The target was a phage head morphogenesis domain-containing protein from the Pseudomonas syringae group: MKRELDLKTQVSDEELNAMRMRNLEADIAEYSRLGFEVLYMHLSGLSSVSRRSHVERSGELFTGQEMIDWWSREENSVACRCSFAAVMVDQDGKPRSELLVTRVRQARDKWLAG

The starting design was a 65-residue minibinder: QPSLFDLLKREAEEIAEAAIERGVDSIPISFTVPAEDDDDDDDAYFYRLRLSNGEFRLRVVYKLN

Here is the predicted structure of the unmutated complex.
């Protein structure tokens, strides 16, 4: 399946935060309704303007509520360009896709080292 | 070796497939990737994968920068 681009005008930081929170809340509600065992992985873009404290979260897994609470704090959501992805986990909270999580953490660690 | 985009998309597709196994035939699933490399463009995008009527459709929802 090829990626389809449907570009819109540049969004403000406030619009981005609202969209991110809306999508996160919708996914949390739906996956809970379906009984899925998921956690949410924080994702930094790892750019030259990324905030170090936000990069340190990249590749770490949180509950949906932890993700909502963190971005609900203005100090964390202001100018934040980070994203998230739901990750299926087992009963012990271990991600089913270890490669995905490992790759994100390796990229994070490389950024932090250099 | 798969890209981070490929790994994230695959994870979203696996969640959608699990939803199908539970009898759900229409579910939007969001994931976001801060960068893409298709067109020499370093712009970051939010993506949304939608399952509807047994068909996956991947869309860019917003340009971030």
């Amino acid at each position: 399946m090829k990626r389809e681009l449907d570009l819109k005008t540049q969004v403000s930081d406030e619009e981005l935060n609202a969209m991110r929170m809306r999508n996160l809340e919708a996914d949390i509600a739906e996956y809970s309704r379906l009984g899925f065992e998921v956690l949410y992985m924080h994702l930094s873009g790892l750019s030259s303007v990324s905030r170090r404290s936000h990069v340190e979260r990249s590749g770490e897994l949180f509950t949906g509520q932890e993700m909502i609470d963190w971005w609900s704090r203005e100090e964390n959501s202001v100018a934040c360009r980070c994203s998230f992805a739901a990750v299926m986990v087992d009963q012990d909270g271990k991600p089913r896709s270890e490669l995905l999580v490992t790759r994100v953490r390796q990229a994070r660690d490389k950024w932090l080292a250099g | 070796q798969p890209s981070l985009f490929d790994l994230l998309k695959r994870e979203a597709e696996e969640i959608a497939e699990a939803a199908i196994e539970r009898g759900v035939d229409s579910i939007p699933i969001s994931f976001t990737v801060p960068a893409e490399d298709d067109d020499d463009d370093d712009d970051a995008y939010f993506y949304r994968l939608r399952l509807s009527n047994g068909e996956f459709r991947l869309r860019v929802v917003y340009k971030l920068n």

The binder began with a helix lying along target Y31, F36, A86 to M88 and L99 to R103. Its three strands reached target S83 and F84 and the helical surface around target L16, M19 and N23. All structures and outcomes here were computed, so every binding call is a prediction without a measured affinity behind it.

## Mutant 1: R48K/F56L/N65L

In the model, R48K/F56L/N65L appeared neutral for binding. Lysine at binder position 48 preserved the hydrogen bond to target N23. Binder L56 only grazed target M1, where phenylalanine had rested, and position 65 stayed at the fringe near target Q10. The starting design remained the current lead.

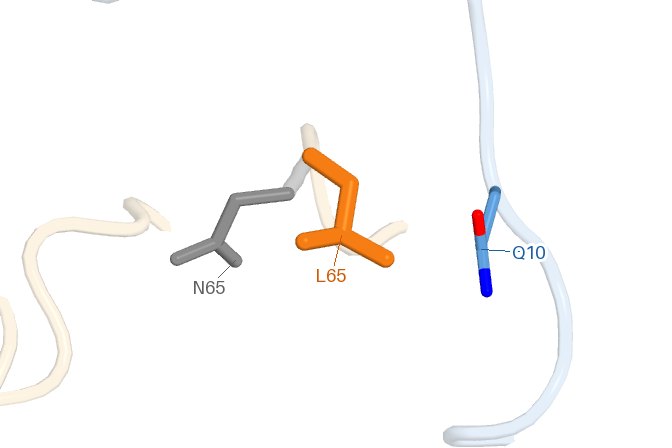
N65L beside target Q10, with the old side chain gray, the new one orange and the target blue. These views use one predicted model apiece and draw its polar contacts as dashes; the text counts only contacts that most of the models share.

## Mutant 2: L7E

For L7E, the predicted call was that binding went down. Binder L7, in the helix, had nestled against target L99, L100 and R103, and glutamate hardly reached them. Despite the nearby arginine, this patch probably suited a hydrocarbon better than a carboxylate, which is costly to strip of water.

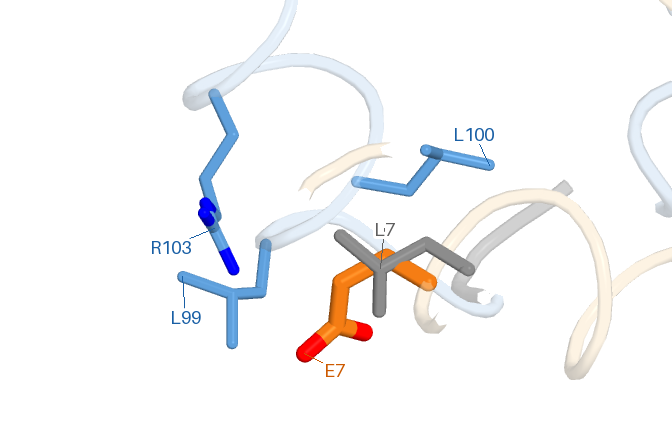
L7E with target L99, L100 and R103.

## Mutant 3: F56I/R59M/L64V

The computed outlook for F56I/R59M/L64V was likely neutral. Binder I56 lost touch with target M1, and M59 gave up a faint contact with target D6. Binder V64 kept leucine's contact with target L16 and its backbone hydrogen bond to target R81, so the shorter side chain seemed adequate. None was kept.

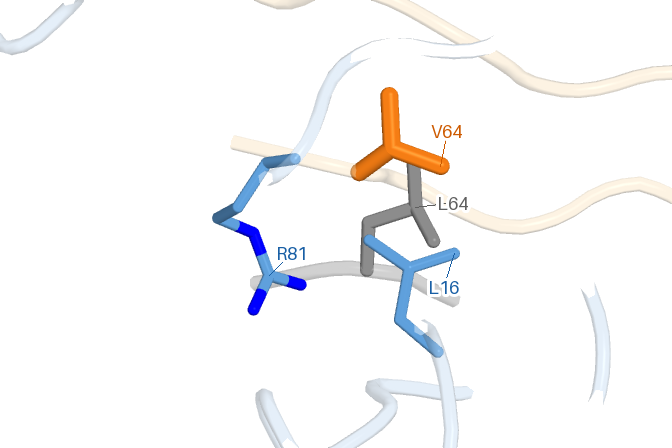
L64V with target L16 and R81.

## Mutant 4: E11K

Relative to the current lead, E11K made the predicted interaction far weaker. Binder E11 had lain against target V87 and L100 while hydrogen bonding to the backbone of target M88. Lysine cannot accept a hydrogen bond from a backbone amide, which may explain the damage. The mutant could not be placed reliably, so its own contacts were unknown.

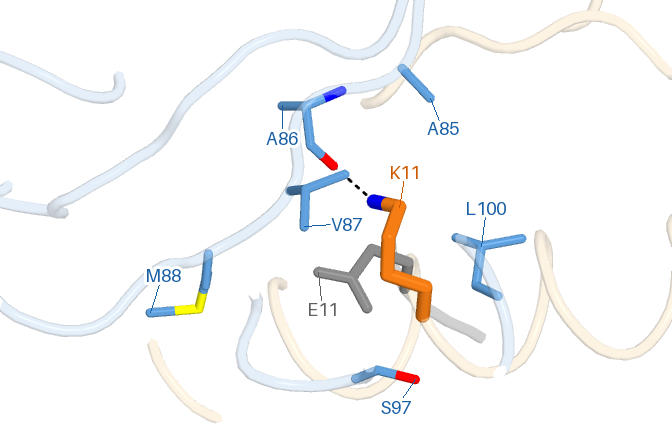
E11K with target A85 to M88, S97 and L100.

## Mutant 5: Y62A

Bearing Y62A, the binder was predicted to bind more strongly. Tyrosine, on the third strand, had touched target V11 and M19, while alanine kept only V11. Elsewhere, binder L4 gained target R103 and V104, and binder R22 added a hydrogen bond to the backbone of target G35. Removing the ring may have let the binder settle better. This became the current lead.

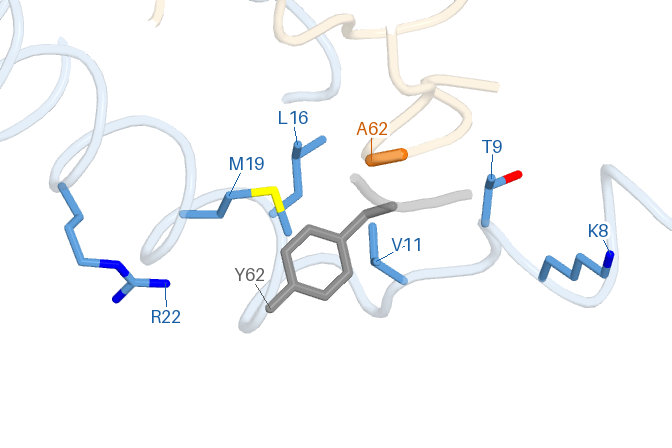
Y62A with nearby target residues, including V11, L16 and M19.

## Mutant 6: F31S

F31S appeared to compromise modelled binding. Binder position 31, on the first strand, only brushed target F84 and A85 with either side chain, so direct contacts explained little. The ring may have supported the binder's own fold, something a small polar serine would do poorly.

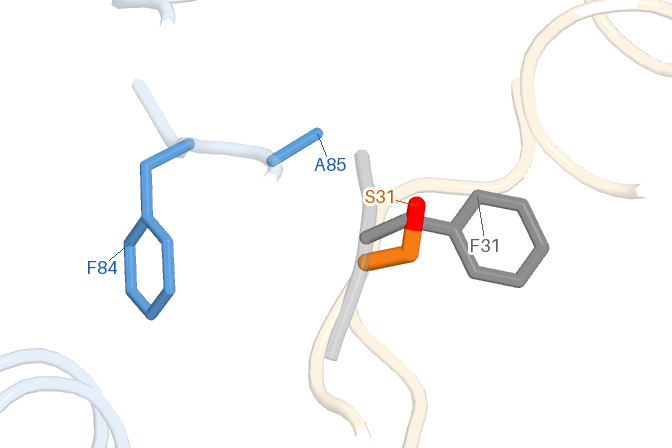
F31S with target F84 and A85.

## Mutant 7: I29W/N65Y

The prediction for I29W/N65Y had binding sharply down. Binder position 29 traded target Y31 for A85 and a hydrogen bond to the backbone of target A86. At the binder's tail, Y65 left target S47 for Q10 and R81. Binder L4 and T32 also lost contacts, suggesting that added bulk shifted the fit, though neither replacement could be blamed individually.

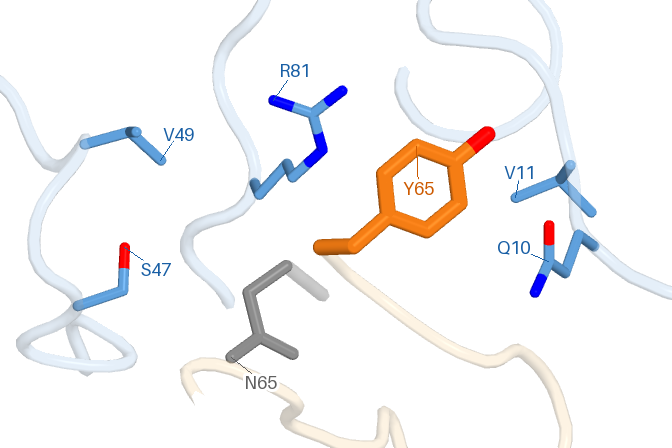
N65Y with target Q10, V11, S47, V49 and R81.

## Mutant 8: F31M

F31M had a likely negative outlook in the calculation. Methionine merely skimmed target F84, and binder L4 slipped off target R103 and V104. Since serine had also fared worse, binder position 31 seemed to need phenylalanine's size or rigid shape, beyond simple hydrophobicity.

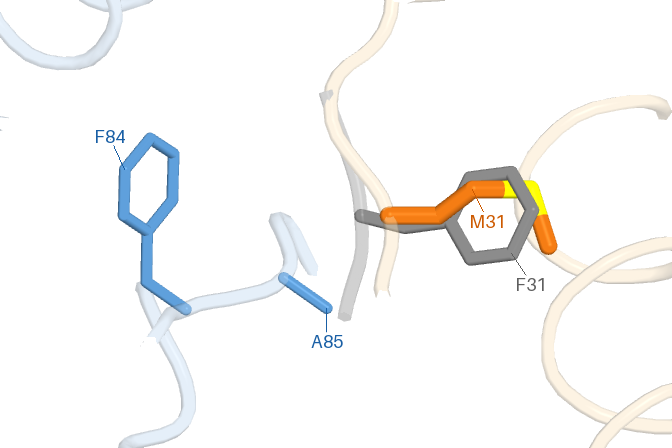
F31M with target F84 and A85.

## Mutant 9: R22K/I29L

Against the current lead, R22K/I29L weakened the predicted interaction. Binder R22 had hydrogen bonded to the backbone of target L34 and G35, whereas lysine only leaned on target L34 and F36. Binder L29 retained target Y31. Losing arginine's broad hydrogen-bonding head was a plausible cause, but was not tested alone.

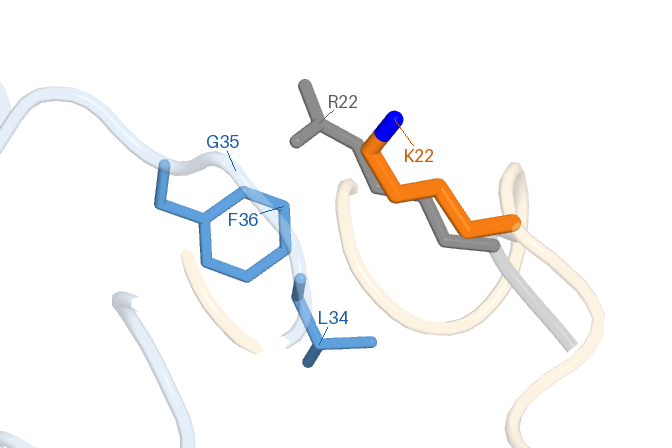
R22K with target L34, G35 and F36.

## Mutant 10: P34I/V60P/A62V

With P34I/V60P/A62V, the binder was expected to bind less strongly. Binder P34 had fitted against target G45 and L46, and V60 against target L5 and T9, but both replacements made only glancing contact. Proline also removes a backbone NH, which can disrupt a strand. Binder V62 regained target M19. The three effects could not be separated.

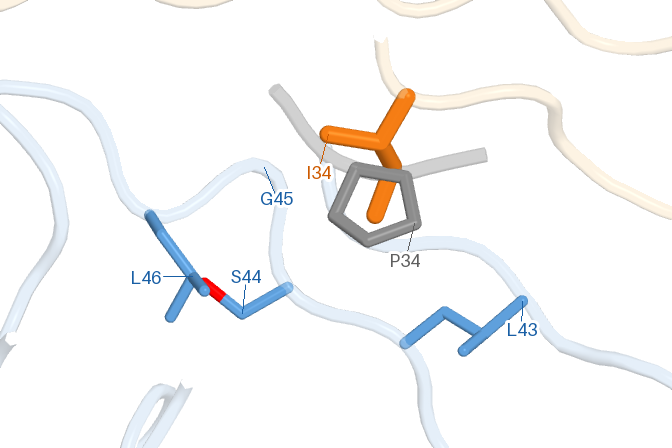
P34I with target L43 through L46.

## Mutant 11: F46M

By the calculation, F46M appeared to boost binding. On the binder's second strand, phenylalanine had touched target M19, N23 and F84, while methionine kept just M19. The contacts did not explain the gain, though a flexible side chain may have fitted with less strain. F46M joined the current lead.

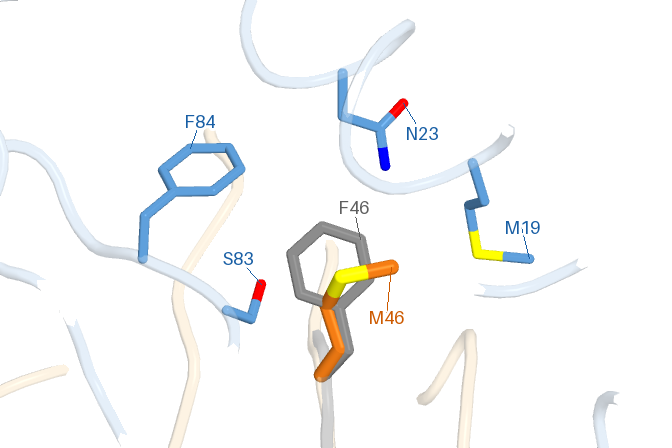
F46M with target M19, N23, S83 and F84.

## Mutant 12: S30T/T32G

The computed call for S30T/T32G was that binding went up. Binder T30 lost serine's side-chain hydrogen bond to target D27, but kept the backbone bond, stayed against target F84 and added N23. Binder G32 exchanged threonine's side-chain contacts for backbone hydrogen bonds with target S83 and F84. Glycine plausibly let the strands approach and pair, although only the combination was tested. Both were carried forward.

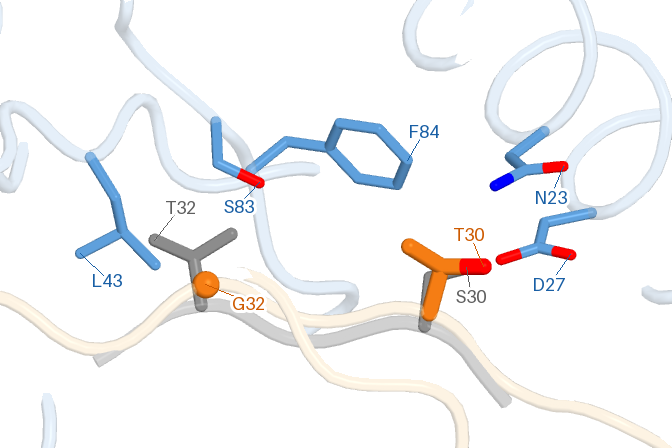
S30T/T32G with target N23, D27, L43, S83 and F84.

## Mutant 13: A18L

The predicted outlook for A18L was likely neutral. Alanine in the binder helix already met target F36, and leucine reached no new partner. The extra bulk seemed tolerated without being useful, and was not kept.

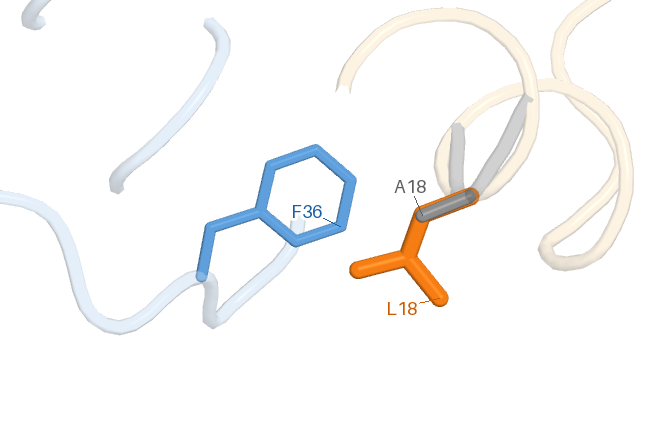
A18L with target F36.

## Mutant 14: E36D

Compared with the current lead, E36D made the modelled interaction neither stronger nor weaker. Neither acid at this binder loop position held a lasting target contact, so shortening it probably mattered little. E36 stayed.

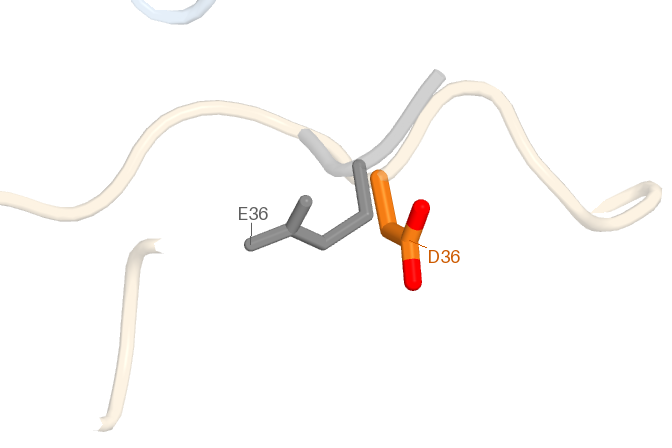
E36D, with no target residue close enough to draw.

## Mutant 15: P28S/D38P/D39N

Carrying P28S/D38P/D39N, the binder was predicted to hold the target more strongly. Binder D38 had only skirted target K110, whereas proline sat against target L46 and W111. Binder S28 and N39 made marginal contacts with target D27 and K110, respectively. Proline's nonpolar ring suited its new neighbours and may have stiffened the loop, but no variant isolated it. All three entered the current lead.

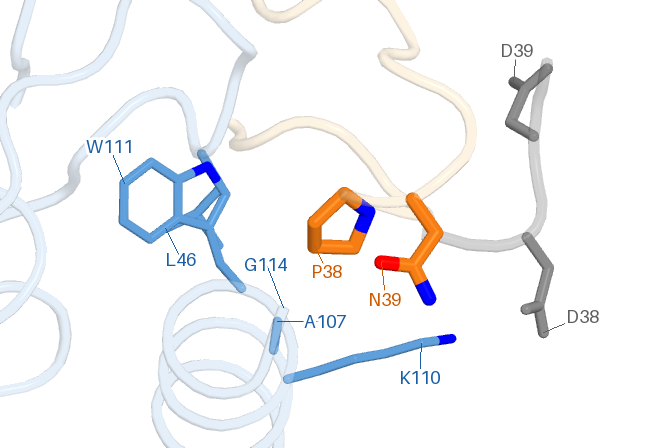
D38P/D39N near target L46, K110 and W111, with the old binder laid onto the new pose.

## Mutant 16: A18L/V60K

In the prediction, A18L/V60K appeared neutral. Binder L18 again met target F36, while K60 lost target L5 and scarcely reached T9. As A18L alone had been neutral, valine's contacts there were probably dispensable. The current lead stood.

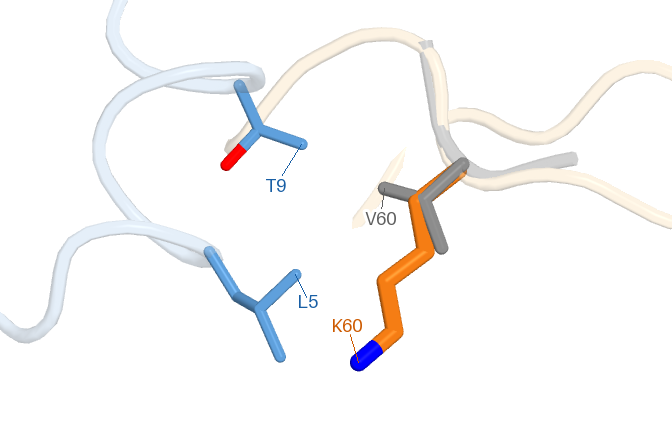
V60K with target L5 and T9.

## Mutant 17: L4I/A19G

For L4I/A19G, expected binding was flat. Binder I4 covered target R103 and V104 as leucine had. Binder G19 largely let go of target F36, while binder I15 picked it up, perhaps compensating. Neither replacement was kept.

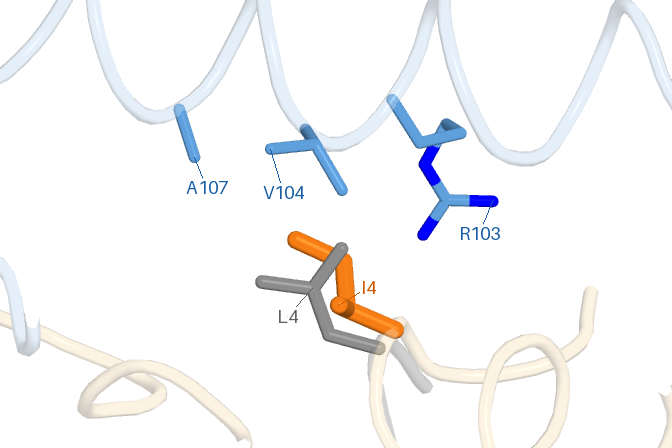
L4I with target R103, V104 and A107.

## What the target favored

The best design was mutant 15, which combined P28S/S30T/T32G/D38P/D39N/F46M/Y62A. It was predicted to bind far better than the start, with a confidently modelled interface.

Its sequence was: QPSLFDLLKREAEEIAEAAIERGVDSISITFGVPAEDPNDDDDAYMYRLRLSNGEFRLRVVAKLN

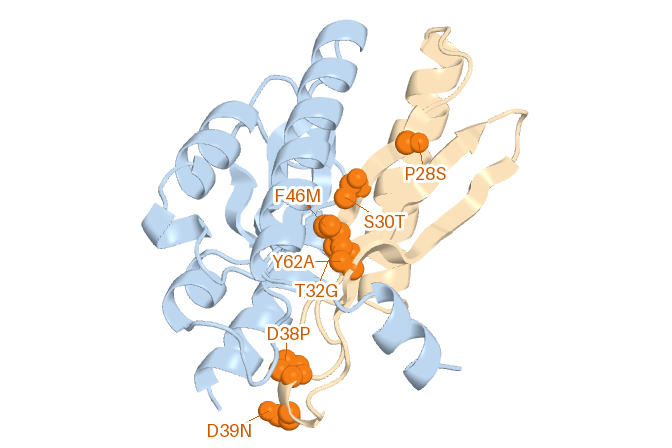
The final complex, with the target pale blue, the binder pale orange and side chains that differ from the start as orange spheres.

Along the binder helix, the predictions favored aliphatic side chains at positions 4 and 7 against target L99 to V104, and glutamate at 11 for the backbone of target M88. Binder I15, A18 and A19 covered the patch around target Y31 and F36. Arginine at 22, bonding to the backbone of target L34 and G35, also looked worth keeping.

In the binder's strands, they favored phenylalanine at 31, methionine at 46 against target M19, and alanine over tyrosine at 62. With credit shared among replacements, they also favored T30 and G32 beside target S83 and F84, and a loop proline at 38 against target L46 and W111.

The clearest things to avoid were lysine at binder position 11, glutamate at 7, and serine or methionine at 31. Large aromatics at 29 and 65, isoleucine at 34 and proline at 60 were suspect only as parts of combinations. More contact did not reliably mean better predicted binding, since both Y62A and F46M improved the design while touching less of the target themselves.